Client: The target is a Fic/DOC family protein from Lachnospiraceae: MPYQTFGGADLFPNIYDKAVRYLFGFATNQVFRDGNKRTAAITMLVFLHFNDIELDISSSELAQVTLDVANKKLTEEQVKQFLIKHTI

The starting binder is an antibody Fv: VH: QVQLQQSGAELAKPGASVNLSCKASGYTFTGYKIHWVKQRPGQGLEWIGYIIALLGRISYNQQFKDKATLTADKSSSTAYMQLSRLTYEDSSVYYCARPGLKGDFSSYGLAVWGTGTTVTVSS VL: DVLMTQIPLSLPVSLGDQASISCRSSQNLDESYTNPFLEWYLQKPGQSPKLLIYKVSNRLSGVPDRFSGSGSGTDFTLKISRVEAEDLGVYYCFQRVQDPSTFGSGTKLEIK

The two are predicted to dock like this:
Amino acid sequence: MPYQTFGGADLFPNIYDKAVRYLFGFATNQVFRDGNKRTAAITMLVFLHFNDIELDISSSELAQVTLDVANKKLTEEQVKQFLIKHTI
Amino acid sequence: QVQLQQSGAELAKPGASVNLSCKASGYTFTGYKIHWVKQRPGQGLEWIGYIIALLGRISYNQQFKDKATLTADKSSSTAYMQLSRLTYEDSSVYYCARPGLKGDFSSYGLAVWGTGTTVTVSS
Amino acid sequence: DVLMTQIPLSLPVSLGDQASISCRSSQNLDESYTNPFLEWYLQKPGQSPKLLIYKVSNRLSGVPDRFSGSGSGTDFTLKISRVEAEDLGVYYCFQRVQDPSTFGSGTKLEIK
Repeated sequence: MPYQTFGGADLFPNIYDKAVRYLFGFATNQVFRDGNKRTAAITMLVFLHFNDIELDISSSELAQVTLDVANKKLTEEQVKQFLIKHTI
Repeated sequence: QVQLQQSGAELAKPGASVNLSCKASGYTFTGYKIHWVKQRPGQGLEWIGYIIALLGRISYNQQFKDKATLTADKSSSTAYMQLSRLTYEDSSVYYCARPGLKGDFSSYGLAVWGTGTTVTVSS
Repeated sequence: DVLMTQIPLSLPVSLGDQASISCRSSQNLDESYTNPFLEWYLQKPGQSPKLLIYKVSNRLSGVPDRFSGSGSGTDFTLKISRVEAEDLGVYYCFQRVQDPSTFGSGTKLEIK
């Protein structure tokens, strides 16, 4: 039922899809600015937090994930599965 | 204070079904995994599966897929496990458990456990 | 499925002794970006399990520093430097690296 997206999901991916898009958007659009990788990780964590999702990994560990995204070592689906796996 | 309150003891006959409850309080229920664990008398711990109510995501140990059904009711912050087609081997204590709270660095393991529900299957 | 083998199954000690409990997995538990989700629990008679160690070596807040965890790959160890009466019970290792998550068979720490 497309109307289950009353909280916005009808026109947008689910919570994890949106989190991954934030990470990829920051990491890939600003790959030449070192500070952006940590900012991308923190932005994604804040987004997840406001959606009642907490991860059992640190921002430093996520910065390594972000580096691998920027270097094209990870796909969006791989990051999504990683986030789901590390959901508390 | 984060707590998991489990339903009372169940006495059932072989072939019946029981529904066990695990009511969460003191935290936002929907975004955390609720795990279920079986322990036969005098035996070790067996992982059954978990549910994340927010996502509708359920993961089962394959050994329990045809025995246990996990559900959750967001409005009452309660996770449920139904055990079907009961046999004497299902007589056990069943625990629910969840990770600890974020921000206290103790949130990575199953830090909060219910007190367990004893199920006894007897003719 | 990952089989978790604990050794020994029973460990008789005197109070004050050092105790060492081994947990071996049938598959490598190493993870990318983080330490493996390998945990240690203590269950006292009539009680629910209690988390002691998470991510191989991290003590839960309130767990005494006489408990330490170590290991990698397939081999993991819990050590208790000076056993106290409150430490007696059954210890379980638990992996949450691969589904299904699996417990070890348990090690009963008891007085000689």

Where does it sit?

Consultant: On a mix of helices and loops, including the target's 52–57 loop and its final residues, Ile84 to Ile88. The heavy chain surrounds Ile88, while the light chain reaches Asp56, Lys85 and the helix carrying Glu61 and Asp68. All structures and binding outcomes here are predicted, not measured.

H: and L: mark the binder's heavy and light chains, each numbered sequentially, and target residues have no prefix. Each trial is compared with the parent, the best design so far.

Client: What are H:Gly100Asn and L:Phe37Leu together likely to do to binding?

Consultant: Likely nothing. Position 100, in CDR-H3, only grazes Ile88 with either residue. In CDR-L1, the smaller L:Leu37 keeps the phenylalanine's packing against His86 but lets go of Asp56. The pose shifts and L:Glu31 gains a hydrogen bond to His86, which may offset that loss. The parent stays.

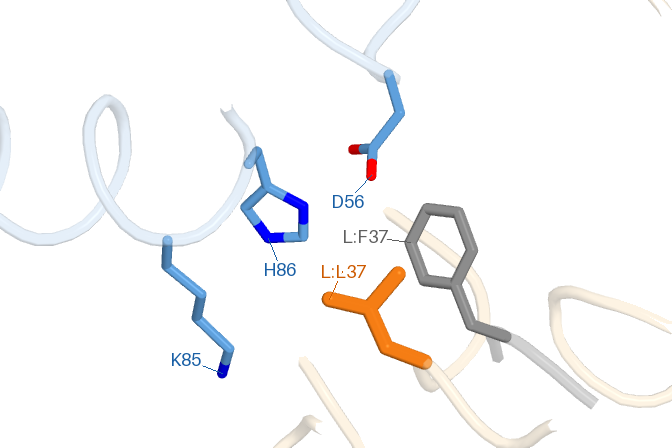
L:Phe37Leu near Asp56, Lys85 and His86, with the old side chain gray, the new one orange and target residues blue. Only one of the repeated predictions is pictured each time, with dashes for its possible hydrogen bonds; the text counts only contacts that most of the models share.

Client: Does pairing H:Lys102Glu with L:Glu31Asp cost us anything?

Consultant: Yes, predicted binding falls sharply. In the parent, H:Lys102 of CDR-H3 forms a salt bridge with Glu54, and L:Glu31 of CDR-L1 forms one with Lys85. The variant has no reliable pose. Reversing the first charge could repel Glu54, and shortening the second side chain could leave Lys85 out of reach, but this trial cannot divide the blame.

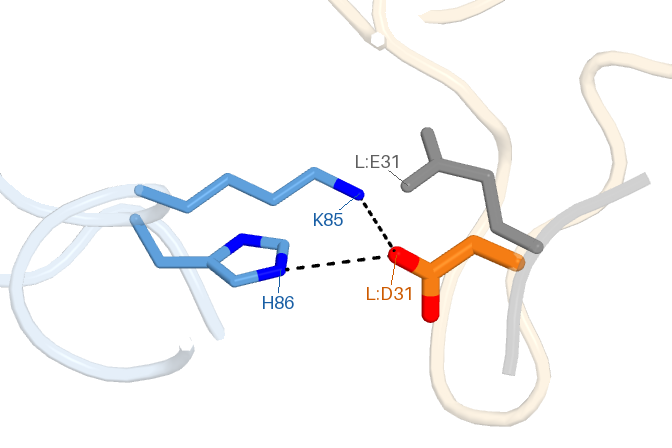
L:Glu31Asp with the target's Lys85 and His86.

Client: My colleague thinks L:Arg96Asn binds more poorly than the parent. Is that true?

Consultant: Yes, the prediction agrees. L:Arg96, in CDR-L3, makes a salt bridge with Asp56. Asparagine is shorter and neutral, so it cannot reproduce that pairing, which may explain why no dependable pose emerges. We keep the arginine.

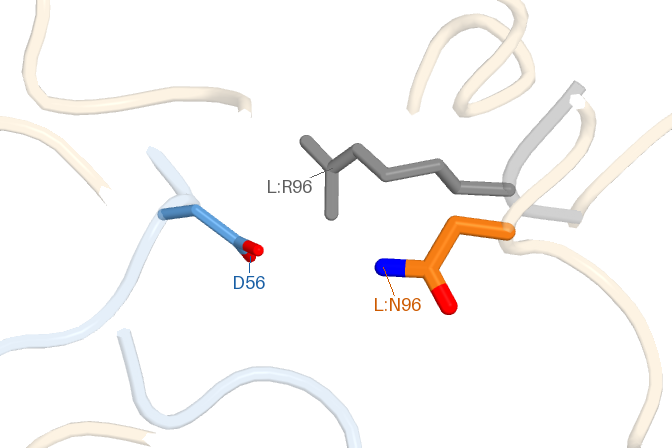
L:Arg96Asn with the target's Asp56.

Client: What should we expect from H:Gly31Ser with H:Ser107Ile?

Consultant: Likely no real change. In CDR-H1, the glycine only brushes Asp52 and Thr87, whereas serine hydrogen-bonds to the Asp52 backbone. In CDR-H3, however, isoleucine makes less contact with Ile88 than serine does. The pose moves, and H:Thr28 and H:Lys102 stop packing against Asp52 and Glu54, respectively. Gains and losses seem to cancel, and neither edit is kept.

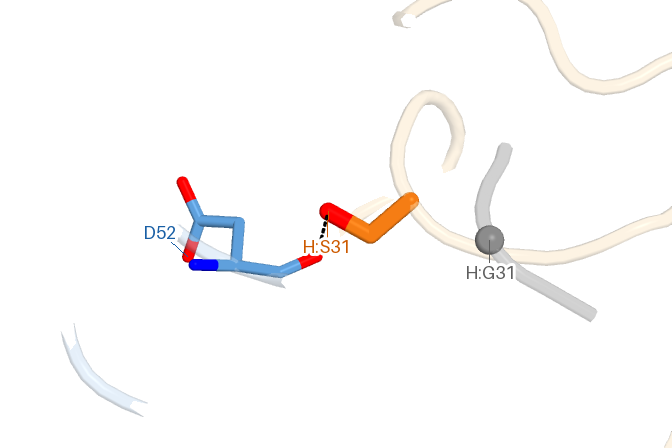
H:Gly31Ser with the target's Asp52.

Client: Is there a cost to L:Glu31Trp?

Consultant: Yes, a large predicted loss. A bulky, neutral ring replaces the carboxylate that pairs with Lys85, and the complex has no convincing pose. Lost charge or crowding could be responsible. Since this edit comes alone, it shows that the position is sensitive, and the glutamate stays.

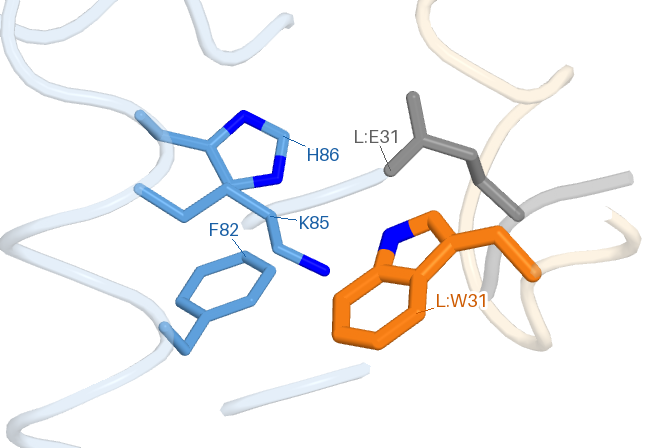
L:Glu31Trp with the target's Phe82, Lys85 and His86.

Client: Is my colleague correct that H:Leu55Glu plus L:Ser32Lys weakens binding?

Consultant: No, it is predicted to bind more strongly, and becomes the parent. L:Ser32, in CDR-L1, hardly reaches Phe82, but the longer, positive lysine forms a salt bridge with Asp68. In CDR-H2, glutamate gives up most of the leucine's packing against Tyr16. Elsewhere, H:Lys33 adds a hydrogen bond to the Ile84 backbone, and H:Arg57 comes near the like-charged Lys80. The salt bridge is a plausible source of the gain, though neither edit is tested alone.

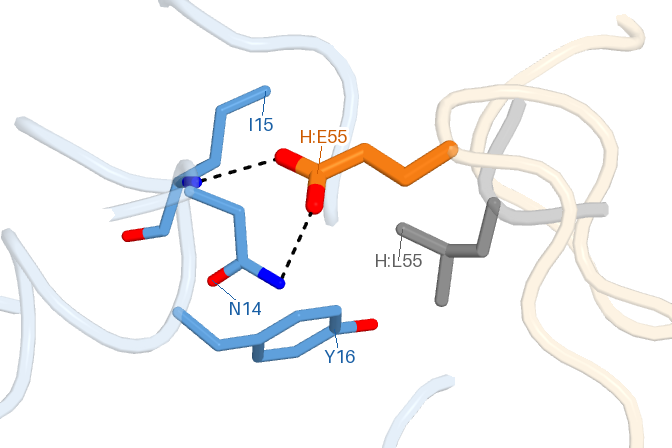
H:Leu55Glu with the target's Asn14, Ile15 and Tyr16.

Client: What is H:Ser107Gly likely to do?

Consultant: Likely diminish binding. Serine rests against Ile88, while glycine makes no lasting contact with the target. The pose shifts, H:Tyr108 moves onto Ile88, and H:Lys33 loses its bond to Ile84, although H:Arg57 also leaves Lys80. Removing the side chain may both reduce packing and loosen CDR-H3. The parent stands.

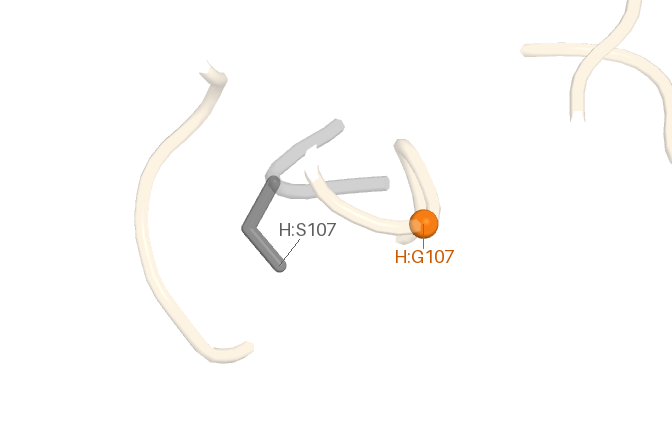
H:Ser107Gly, with the old binder laid onto the new pose and no target residue close enough to be drawn.

Client: Do we lose anything with H:Ile52Arg and H:Lys102Gly?

Consultant: No, predicted binding holds. In CDR-H2, arginine keeps the isoleucine's packing on Thr87 and adds a hydrogen bond to the Asp52 backbone. Glycine abandons the lysine's salt bridge with Glu54, its bond to the Leu55 backbone and its packing on Glu54 and Ile88. In the shifted pose, H:Lys33 loses its bonds to Ile84 and Lys85, while H:Arg57 moves away from Lys80. The new arginine may compensate for the losses, but with no net gain, the parent stays.

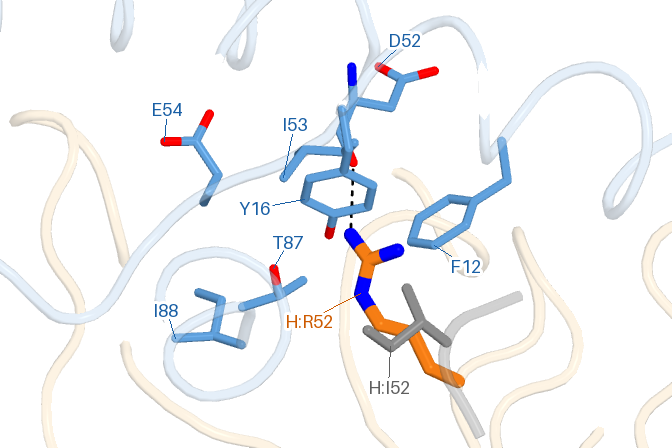
H:Ile52Arg with target residues including Asp52, Thr87 and Ile88.

Client: My colleague expects H:Lys102Met to bind more poorly. What is your opinion?

Consultant: Your colleague has the prediction on their side. Methionine is similar in length to lysine but lacks the charged amine. The salt bridge, the bond to Leu55 and the packing on Ile88 all go, leaving a glancing contact with Glu54. This suggests that the charged tip matters when nothing else compensates. We keep the lysine.

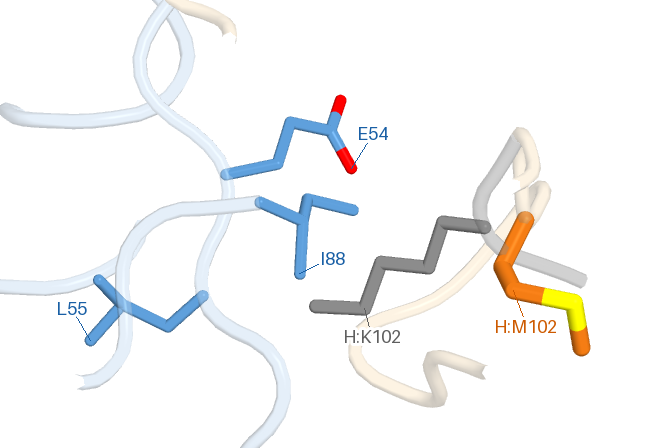
H:Lys102Met with the target's Glu54, Leu55 and Ile88.

Client: What is L:Phe37Leu likely to do on its own?

Consultant: Likely nothing. Leucine packs on Lys85 and His86 where phenylalanine packs on Asp56 and His86, and L:Lys55 in CDR-L2 loses its salt bridge with Glu61. Either hydrophobic side chain seems adequate beside His86, so the parent is unchanged.

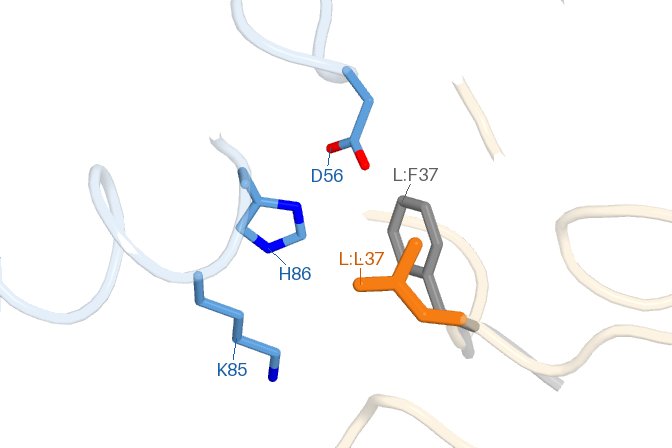
L:Phe37Leu with the target's Asp56, Lys85 and His86.

Client: Does H:Lys33Arg cost us binding?

Consultant: Yes, the modelled binding weakens. Like lysine, arginine at this CDR-H1 position hydrogen-bonds to the backbone of Ile84, Lys85 and Thr87 and holds Ile88, but it no longer packs on Thr87. The pose shifts, H:Ser107 comes off Ile88, and L:Val97 loses its backbone bond to Lys85. The broader guanidinium group probably fits only by displacing neighbouring contacts, so lysine stays.

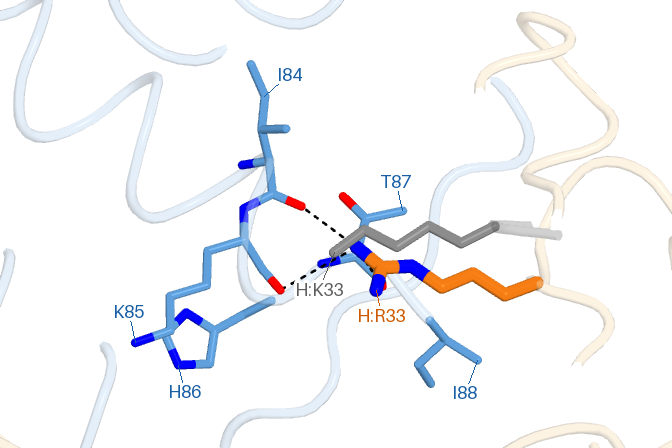
H:Lys33Arg with the target's Ile84, Lys85, His86, Thr87 and Ile88.

Client: Is it true, as my colleague thinks, that H:Arg57Leu binds more poorly?

Consultant: No, it is expected to bind more strongly, and becomes the parent. The arginine, in CDR-H2, packs on Ile84 but puts a positive charge near Lys80. Leucine keeps Ile84, adds packing on Tyr16 and removes that likely repulsion. A nonpolar side chain appears to suit this patch, and the gain comes despite the loss of the salt bridge between L:Lys55 and Glu61.

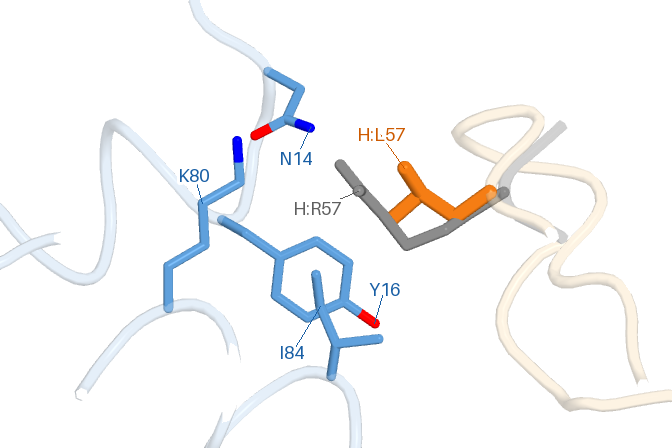
H:Arg57Leu with the target's Asn14, Tyr16, Lys80 and Ile84.

Client: What are H:Ser107His and L:Asn35Ser likely to do?

Consultant: Likely enhance binding, so both are carried forward. Histidine keeps the serine's contact with Ile88 and extends to Asp56, and H:Lys102 regains its salt bridge with Glu54, which is missing in the parent. Position 35, in CDR-L1, has no stable target contact before or after. The contacts point toward the histidine, but an indirect effect of L:Ser35 on loop shape remains possible.

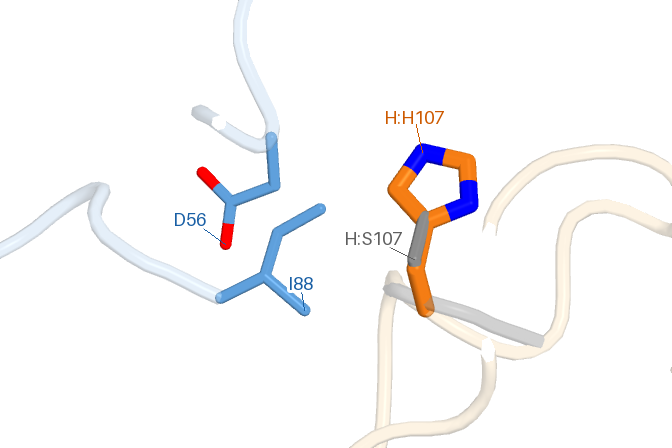
H:Ser107His with the target's Asp56 and Ile88.

Client: Do H:Pro99Ile and H:Leu101Ser carry a cost?

Consultant: Yes, predicted binding drops. Isoleucine packs on Ile88 just as proline does, and serine skims Ile88 where leucine has no consistent contact. H:Tyr32 gains packing on Glu54, but H:Lys102 loses its hold on Glu54, Leu55 and Ile88. One or both edits may reshape CDR-H3 and misplace that lysine, so neither is kept.

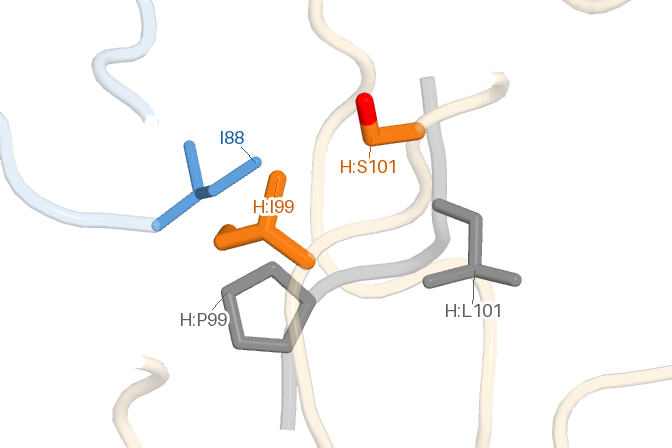
H:Pro99Ile and H:Leu101Ser with the target's Ile88.

Client: My colleague suspects that H:Leu54Asn with H:Lys102Gly weakens binding. Does it?

Consultant: Yes, according to the prediction. In CDR-H2, leucine's hydrophobic packing on Ile15 and Ile53 gives way to a hydrogen bond from asparagine to the Asn51 backbone. Glycine again removes the contacts with Glu54, Leu55 and Ile88. The same glycine is tolerated alongside H:Arg52, so perhaps asparagine compensates less well or adds a cost of its own. The parent stays.

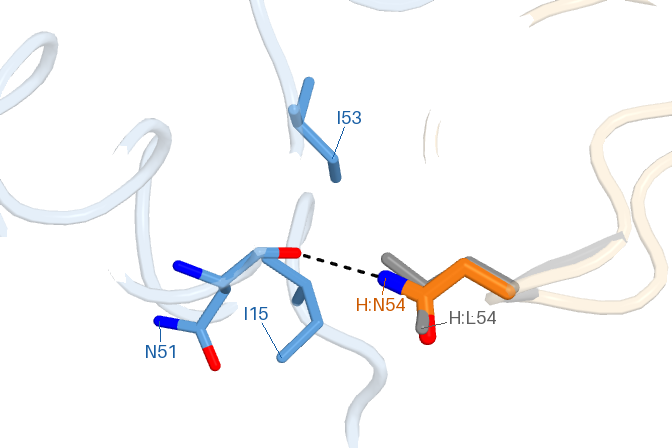
H:Leu54Asn with the target's Ile15, Asn51 and Ile53.

Client: Which design is best overall?

Consultant: The one carrying H:Leu55Glu, H:Arg57Leu, H:Ser107His, L:Ser32Lys and L:Asn35Ser. It is predicted to bind far better than the start, with a confidently modelled interface.

Its sequence is: VH: QVQLQQSGAELAKPGASVNLSCKASGYTFTGYKIHWVKQRPGQGLEWIGYIIALEGLISYNQQFKDKATLTADKSSSTAYMQLSRLTYEDSSVYYCARPGLKGDFSHYGLAVWGTGTTVTVSS VL: DVLMTQIPLSLPVSLGDQASISCRSSQNLDEKYTSPFLEWYLQKPGQSPKLLIYKVSNRLSGVPDRFSGSGSGTDFTLKISRVEAEDLGVYYCFQRVQDPSTFGSGTKLEIK

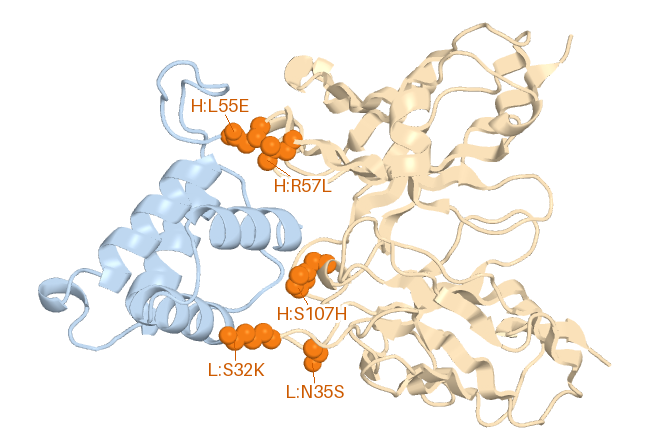
The whole final complex, with the target pale blue, the binder pale orange and side chains that differ from the start as orange spheres.

Client: What does this target want from a binder?

Consultant: The predictions favor a close fit around the target's last residues. H:Lys33 bonds to the backbone there, while H:Tyr32, H:Pro99 and H:His107 surround Ile88.

They also favor matched charges: H:Lys102 for Glu54, L:Glu31 for Lys85 and L:Lys32 for Asp68, beside the aromatic packing of L:Tyr33. L:Arg96 is worth keeping too, although its salt bridge with Asp56 is not evident in the final model.

In CDR-H2, they favor leucines at H:54 and H:57, against Ile15, Ile53, Tyr16 and Ile84. Between them, H:Glu55 ends up lying along Asn14 to Tyr16 and bonding to the Ile15 backbone. L:37 accepts phenylalanine or leucine.

They argue against a positive charge near Lys80, arginine at H:33, tryptophan at L:31 and glycine at H:107, and against removing or displacing H:Lys102 without a compensating contact.